Side-chain swaps in a minibinder against a bacterial ASCH domain-containing protein

The starting design was a 94-residue minibinder that laid two helices and a loop against a bacterial ASCH domain-containing protein.

Target sequence: MRDVYPKRKGDGSLFIPLRTEFFDQFRAGTKREEFRPYGPRWNERTCKPGRKVTLSRGYSRDRLKGKVAGFRVDENPIALPGWLECYGEGGKAACIEIEL

Starting design: NREQRRQREIARYTDQLARLQVVAEMLVQKRDKAGGGARRRHQRRFRLVVRVHRMVRRQLDRLNGDNFPPPPAAAAGAANIDREAFLQELEQQQ

The predicted pose of the binder on its target:
């Protein structure tokens, strides 16, 4: 499968591209968790506390640097912001707490 | 001016997303407590709400210049819905 994300994994940083709304919330300090489909890419091993994180407004150069502060799994993620319209009602969410 | 109009549209779509989210969560709760015909009715309305929700998110992405892969395609019928009237109807039927 072709890698659809930038090859930032080689530098150890977790790269997370965000919609403008959510990026701006991280910048303002009103959002502290990001939500992704729990699975091979997003799990306890890839999102270990202390791992460096790069948040990006989409795929632009506008970036925020931080680290993983925590990780949990939400087994019923329908109420998580952005989840329903992006992933629907199924699946589990990797809930990645990020400290900037 | 043009930027003021754009910002008003962003605010309007953001409000619609929040209201659609509340309605979607309520419909799931009603569906999960219901059986038979009522359950199927709530599920059908939930699926429509989700399609409208995705369409509104797509518009907000456009206004913000967010170029993420689009959500699963909305049905053409959902694209023709007056979203404010749809929300008001659902909110009144709570």
């Amino acid at each position: 499968m072709r890698d659809v994300y930038p090859k930032r994994k080689g530098d150890g940083s977790l790269f997370i591209p965000l919609r403008t709304e959510f990026f701006d919330q991280f910048r303002a300090g009103t959002k502290r968790e990001e939500f992704r489909p729990y699975g091979p890419r997003w799990n306890e091993r890839t999102c270990k506390p202390g791992r460096k994180v790069t948040l990006s407004r989409g795929y632009s150069r506008d970036r925020l640097k931080g680290k993983v502060a925590g990780f949990r799994v939400d087994e019923n993620p329908i109420a998580l912001p952005g989840w329903l319209e992006c992933y629907g009602e199924g699946g589990k969410a990797a809930c990645i707490e990020i400290e900037l | 001016n043009r930027e003021q109009r754009r910002q008003r549209e962003i605010a309007r779509y953001t409000d619609q997303l929040a209201r659609l989210q509340v309605v979607a969560e309520m419909l799931v709760q009603k569906r999960d407590k219901a059986g038979g015909g009522a359950r199927r009715r709530h599920q059908r309305r939930f699926r429509l709400v989700v399609r409208v929700h995705r369409m509104v998110r797509r518009q907000l992405d456009r206004l913000n210049g967010d170029n993420f892969p689009p959500p699963p395609a909305a049905a053409a019928g959902a694209a023709n819905i007056d979203r404010e009237a749809f929300l008001q109807e659902l909110e009144q039927q709570q």

The structures and binding effects described here may be plausible, but all were computed and none was measured.

On the binder's first helix, Gln21 hydrogen-bonded to the backbone of target Ile78, while Glu25 and Val28 rested on target Ala79 and Ile78, respectively. On the second, Phe46 and Val50 covered target Leu84, and His53, Arg54 and Arg57 gathered around target Glu85. Arg57 formed salt bridges with target Glu21 and Glu85, and Asp61 formed one with target Arg19. Asn64, followed by Asp66 and Phe68 in the loop, met the stretch around target Arg19 and Thr20.

Residues belong to the binder unless marked as the target's. Each design was built on, and compared with, the best one so far, called the incumbent.

1. The first design put valine in place of Phe46, methionine in place of Arg54 and serine in place of Asp66. It came out far behind in the prediction. Phe46 had lain against target Ile78, Leu84 and Glu89, Arg54 had hydrogen-bonded to the backbone of target Glu85, and Asp66 had done so with target Thr20. The variant could not be placed reliably, so its contacts were unknown, and no single swap could be blamed.

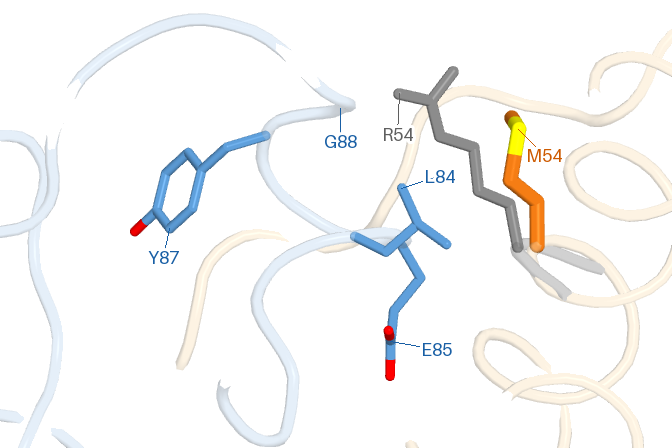
Methionine in place of Arg54, overlaid on the earlier pose near target Leu84, Glu85, Tyr87 and Gly88, with the old side chain gray, the new one orange and target residues blue. The close-ups each come from a single predicted structure, whose polar contacts are dashed; a bond that most other predictions lack is treated as absent in the text.

2. With threonine in place of Leu17 on the first helix, predicted binding was improved. Leucine had made no consistent contact, and the smaller, more polar threonine only grazed target Glu85. Arg54 also lost its hydrogen bond to that residue's backbone, so the contacts did not explain the gain. This design became the incumbent, carrying Thr17 forward.

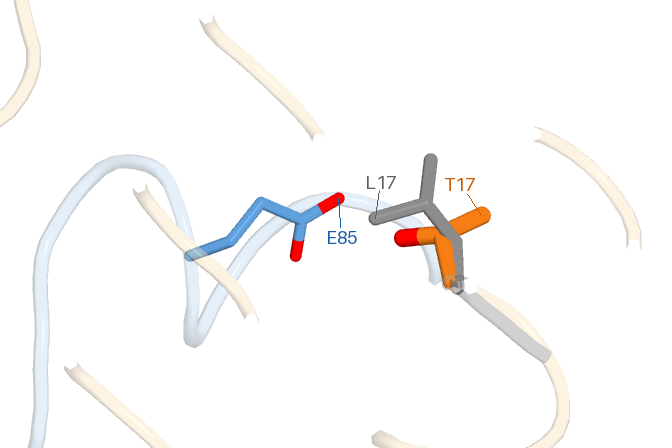
Threonine in place of Leu17, beside target Glu85.

3. Glutamine went in place of Asp66 in the loop, and predicted binding was greatly reduced. The aspartate had nestled against target Arg19 and Thr20, hydrogen-bonding to both the backbone and the side chain of the threonine. No dependable pose emerged with glutamine. A short carboxylate probably suited this spot because it could accept both bonds while sitting beside a positive charge, whereas glutamine is neutral and one carbon longer.

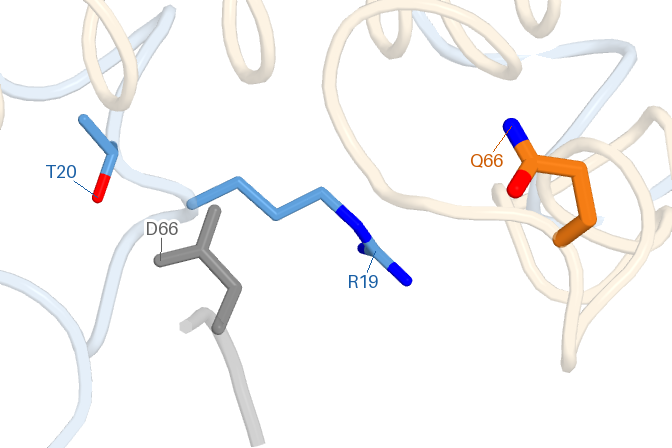
Glutamine in place of Asp66, overlaid on the earlier pose with target Arg19 and Thr20.

4. A design with glycine in place of Thr14 and tyrosine in place of Leu60 fell far behind the incumbent in the prediction. The original residues, one on each helix, had only brushed target Glu21, and the variant had no trustworthy placement. Such light contacts hardly accounted for the loss. Glycine may have loosened the first helix, or tyrosine may have crowded its neighbors, but the swaps were not tested separately.

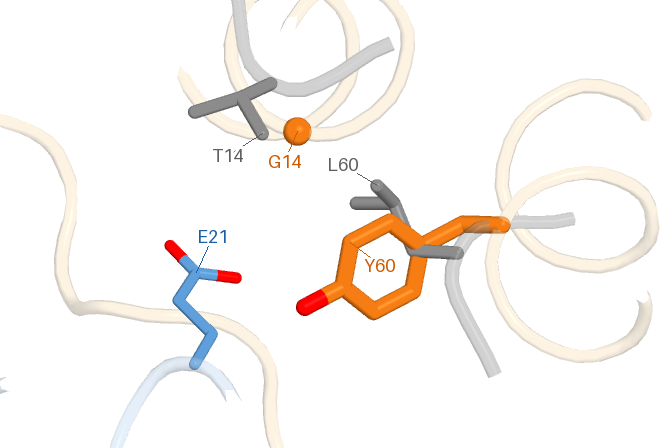
Glycine in place of Thr14 and tyrosine in place of Leu60, overlaid on the earlier pose near target Glu21.

5. Next came leucine in place of Tyr13, leucine in place of Ala18 and valine in place of Arg83. Predicted binding was sharply reduced. Neither the two first-helix positions nor loop position 83 kept any contact with the target, before or after, and His53 even gained a hydrogen bond to target Glu85. The interface offered no explanation, though an effect on the binder's own fold was possible.

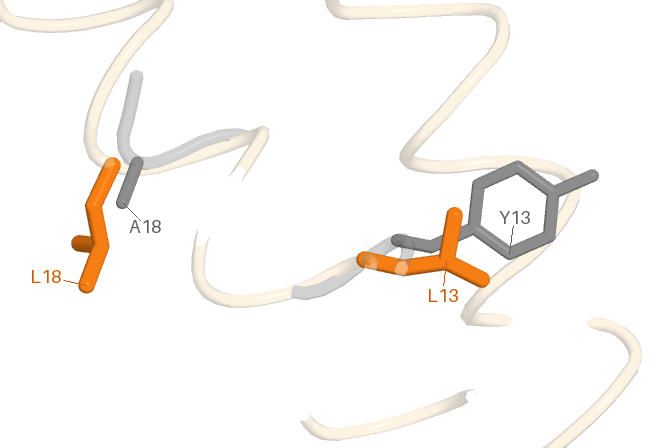
Leucine in place of Tyr13 and of Ala18, with no target residue near enough to draw.

6. Aspartate in place of Glu25, leucine in place of Asp66 and valine in place of Pro69 left the design far behind in the prediction. Glu25 had rested on target Ala79 and Pro69 had skimmed target Arg19, but the new pose was too uncertain to read. A leucine side chain cannot make the hydrogen bonds that Asp66 made to target Thr20. Design 3 made that swap the leading suspect, without clearing the other two.

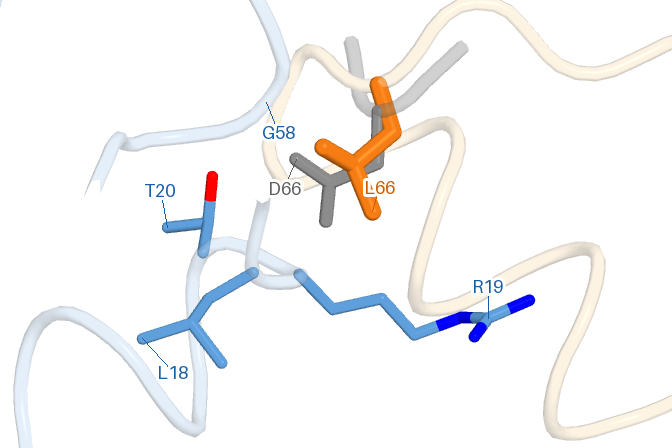
Leucine in place of Asp66, overlaid on the earlier pose among target Leu18, Arg19, Thr20 and Gly58.

7. With alanine in place of Ile81, predicted binding was essentially unchanged. This loop position had no lasting contact with the target in either form, so the larger hydrophobic side chain apparently contributed little. The swap was not kept.

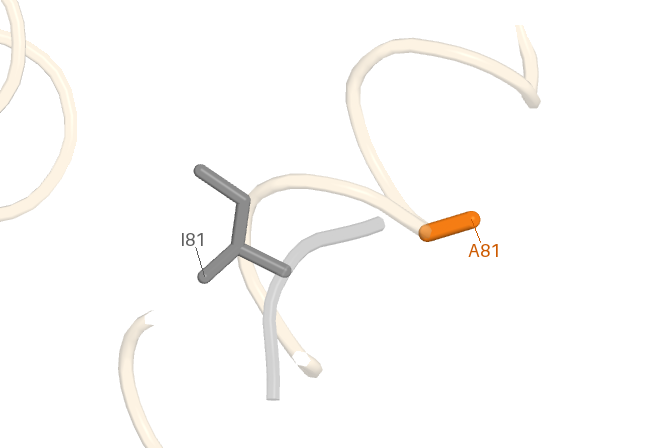
Alanine in place of Ile81, with the old binder overlaid on the new pose and no target residue nearby.

8. This design combined methionine in place of His53, glutamine in place of Pro71 and proline in place of Glu84. It came out ahead in the prediction. On the second helix, histidine had touched only target Glu85, while methionine also reached target Leu84, a natural partner for a flexible, nonpolar side chain. In the loop, Pro71 had grazed target Glu85, whereas Gln71 lay against target Tyr87. Binder position 84 stayed out of the interface. The pose shifted, and Gln43 gained a hydrogen bond to target Glu89. Any of these changes could have helped, and all three swaps passed into the new incumbent.

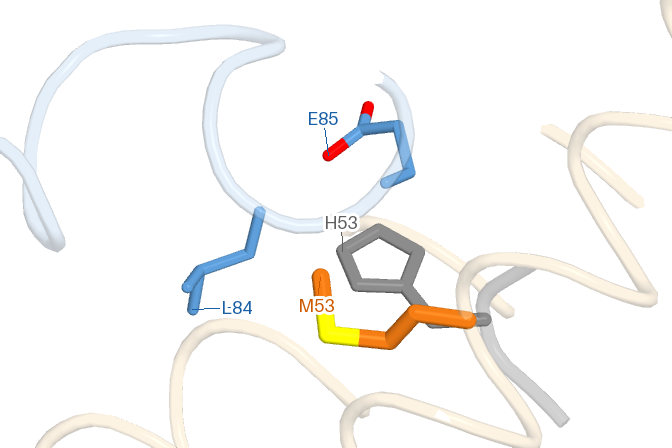
Methionine in place of His53, with target Leu84 and Glu85.

9. Methionine in place of Arg54 was paired with glutamine in place of Glu91, and predicted binding was improved. Arg54 had by then been lying against target Glu85, Tyr87 and Gly88, and methionine kept the contacts with the glutamate and glycine. In the loop, Gln91 made a new, faint contact with target Arg41. The binder moved, bringing Arg57 against target Cys86. Position 54 evidently did not need a positive charge, and nonpolar packing may have served it better, although neither swap was isolated. The same methionine had been in design 1, which showed how a losing combination could hide an acceptable swap. Both swaps were carried forward in the new incumbent.

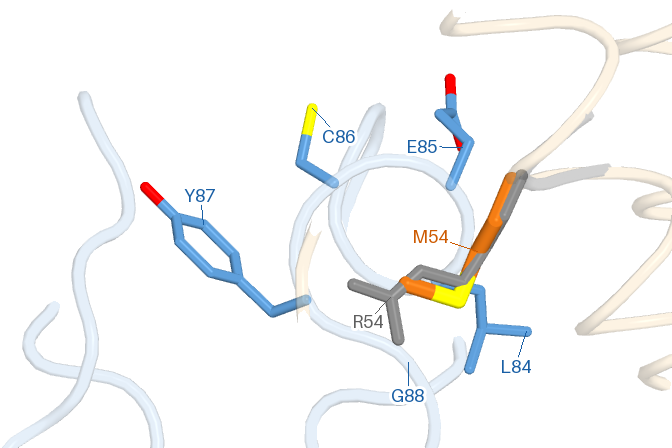
Methionine in place of Arg54, alongside target residues Leu84 through Gly88.

10. Leucine in place of Thr17, alanine in place of Gln71 and phenylalanine in place of Leu90 came out about level with the incumbent in the prediction. The restored Leu17 now leaned on target Glu85, while Ala71 gave up target Tyr87 and only brushed target Cys86. Position 90 remained unengaged. As the pose moved, Arg57 lost its contact with target Cys86. Gains and losses may have canceled, or each may have been minor, and the incumbent stayed.

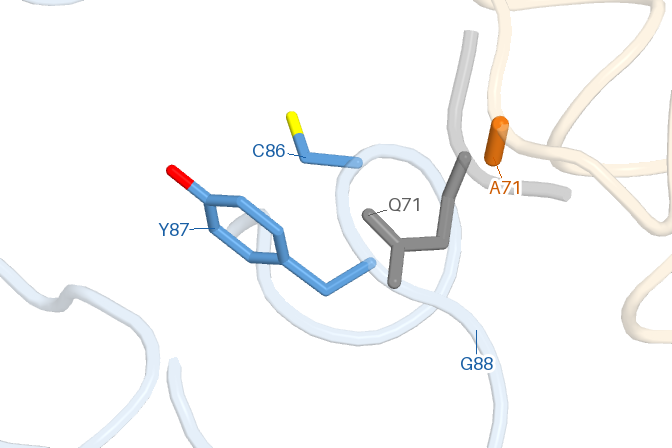
Alanine in place of Gln71, near target Cys86, Tyr87 and Gly88.

11. Glutamine in place of Leu90 left predicted binding about the same. The binder settled differently, but neither side chain held a contact with the target. That probably explained why trading a hydrophobic loop residue for a polar one mattered so little. Leu90 was retained.

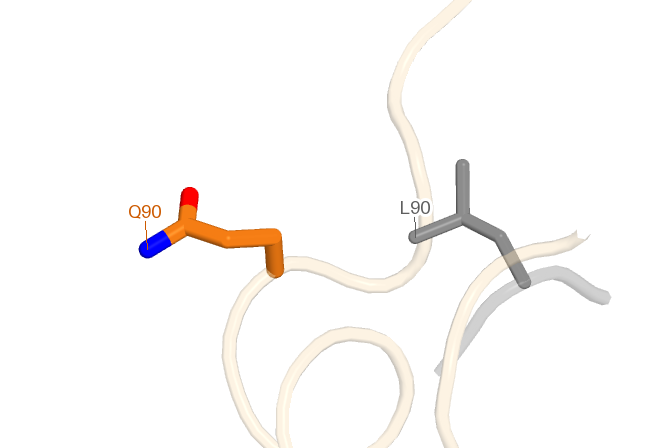
Glutamine in place of Leu90, with the old binder overlaid on the new pose and no target residue in range.

12. Tyrosine went in place of both Val28 and Leu90, with no real change in predicted binding. On the first helix, Tyr28 kept valine's contact with target Ile78 and added packing and a hydrogen bond with target Asn76. Tyr90 found no partner. Meanwhile the pose shifted and Phe46 came away from target Glu89, which may have offset the additions. A new hydrogen bond can also be worth little when it merely replaces bonds to water. Neither swap was kept.

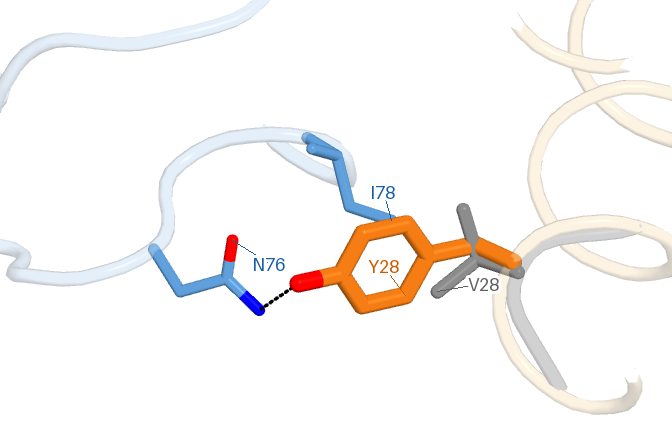
Tyrosine in place of Val28, with target Asn76 and Ile78.

13. When isoleucine was put in place of Phe68, predicted binding was roughly unchanged. The aromatic ring had spread from the loop across target Pro17, Leu18, Arg19 and Gly58, whereas isoleucine, in a shifted pose, touched only the arginine. The ring's broad footprint thus seemed less important than it looked, and a smaller hydrophobic group may have been enough. The incumbent kept Phe68.

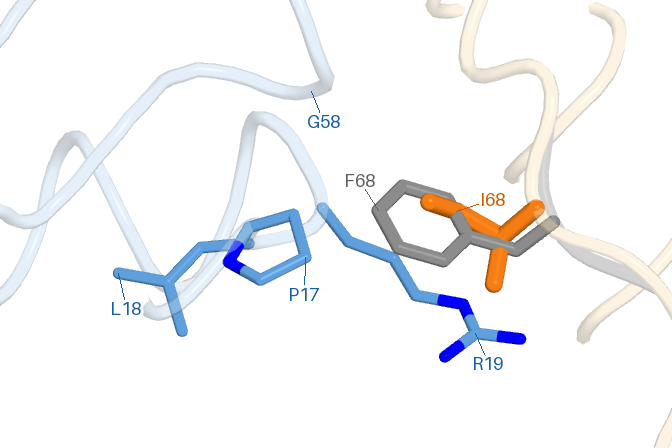
Isoleucine in place of Phe68, among target Pro17, Leu18, Arg19 and Gly58.

14. Methionine in place of Gln71, leucine in place of Gln93 and glutamate in place of Gln94 produced a near tie in the prediction. Position 71 lost target Tyr87, position 94 lost its light touch on target Arg41, and position 93 stayed free. In the altered pose, Gln92 lay against target Arg41 and hydrogen-bonded to it, and Phe68 reached target Tyr59. As in design 10, the contact made by Gln71 appeared dispensable or replaceable. The incumbent stood.

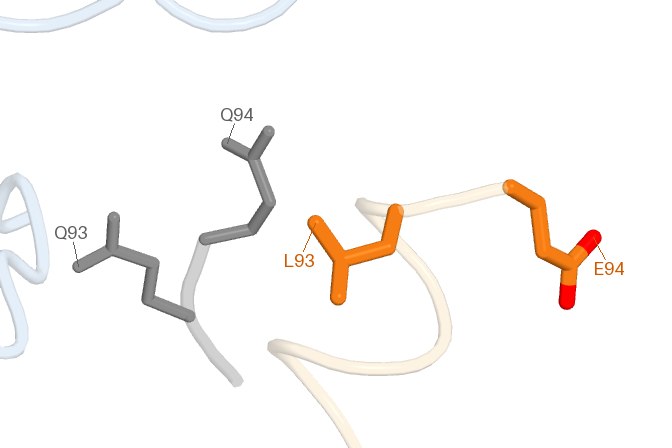
Leucine in place of Gln93 and glutamate in place of Gln94, with the old binder overlaid on the new pose and no target residue close by.

15. A design carrying tyrosine in place of Met54, threonine in place of Asn64 and isoleucine in place of Gln71 came out far behind in the prediction. Met54 had rested on target Glu85 and Gly88, Asn64 on target Thr20, and Gln71 on target Tyr87. No reliable arrangement was found for the variant. A rigid ring may have fitted poorly where flexible arginine and methionine had lain, or a beta-branched residue may have disturbed the helix or loop, but the causes could not be separated.

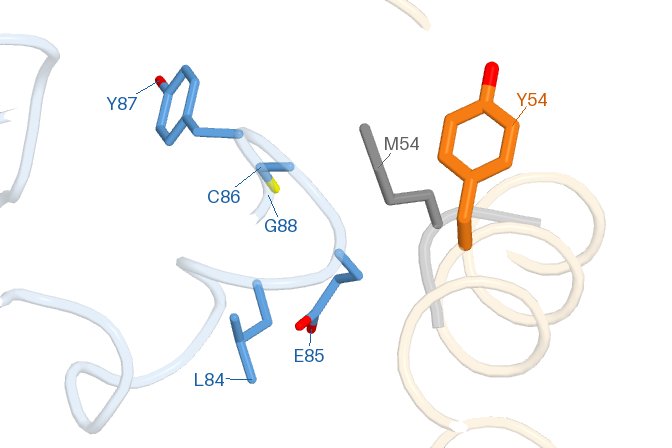
Tyrosine in place of Met54, overlaid on the earlier pose beside target residues Leu84 through Gly88.

16. With threonine in place of Arg47 and phenylalanine in place of Asp61, predicted binding was heavily reduced. In the incumbent, both second-helix residues formed salt bridges, Arg47 with target Glu89 and Asp61 with target Arg19. The variant's position on the target was uncertain, but neither neutral replacement could have preserved a charge pair. Losing one or both bridges was a likely cause.

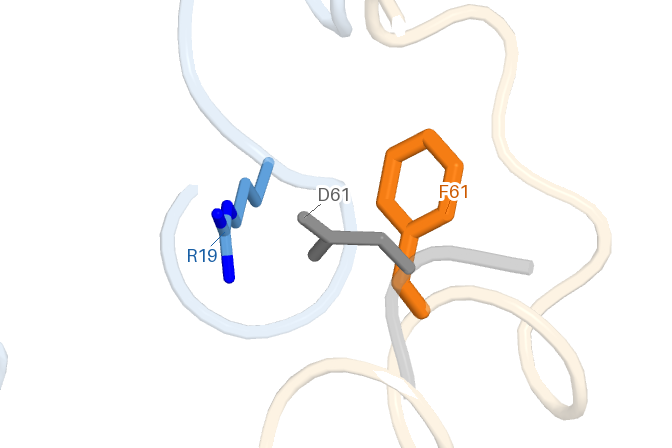
Phenylalanine in place of Asp61, overlaid on the earlier pose next to target Arg19.

17. Histidine in place of Asn64 finished about even with the incumbent in the prediction. Despite a shift in pose, histidine sat against target Thr20 as asparagine had. The site seemed to have room for a larger polar side chain without benefiting from it, and the swap was not adopted.

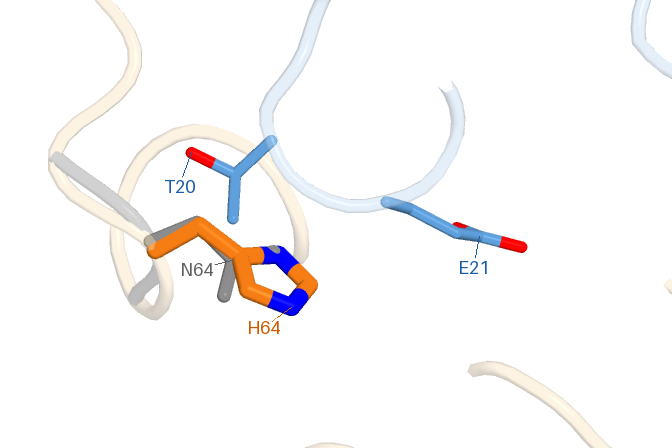
Histidine in place of Asn64, with target Thr20 and Glu21.

The best overall was design 9, which came out far ahead of the start in the prediction and had a confidently modeled interface. It differed from the start in having Thr17, Met53, Met54, Gln71, Pro84 and Gln91.

Final design: NREQRRQREIARYTDQTARLQVVAEMLVQKRDKAGGGARRRHQRRFRLVVRVMMMVRRQLDRLNGDNFPPQPAAAAGAANIDRPAFLQELQQQQ

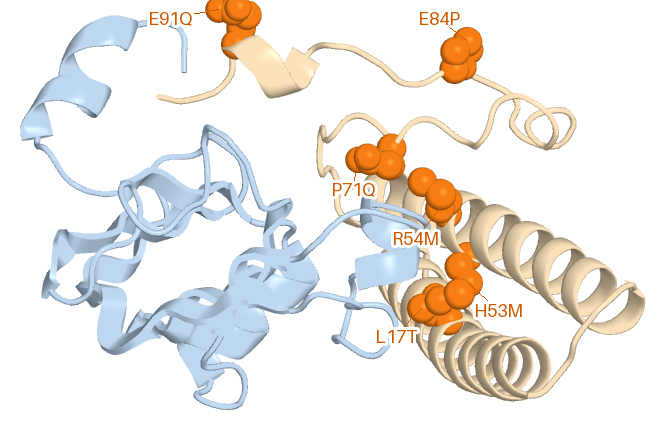
The final complex, with the target pale blue, the binder pale orange and the side chains that differ from the start shown as orange spheres.

Against this target, the predictions favored short acidic side chains near target Arg19 and Thr20. Asp66 had the clearest support, since every design that replaced it fell far behind, including one with no other swap. They also favored keeping Asp61 opposite target Arg19 and Arg47 opposite target Glu89, though these were only tested together. Arg57, bridging target Glu21 and Glu85, and Gln21, bonded to the backbone of target Ile78, were part of the modeled interface but were never varied.

Around target Leu84, Glu85 and Gly88, the favored designs offered nonpolar packing, with Phe46 and Val50 retained and flexible methionines at 53 and 54, each introduced alongside other swaps. Positions 28, 64, 68 and 71 each accepted at least one alternative with little predicted effect, as did loop positions 81 and 90.

The predictions argued against replacing Asp66 or removing the salt bridges at 47 and 61 together. More tentatively, they argued against glycine at 14 and bulky rings at 54 or 60. Residues outside the interface were not automatically safe either, since changing 13, 18 and 83 together greatly reduced predicted binding.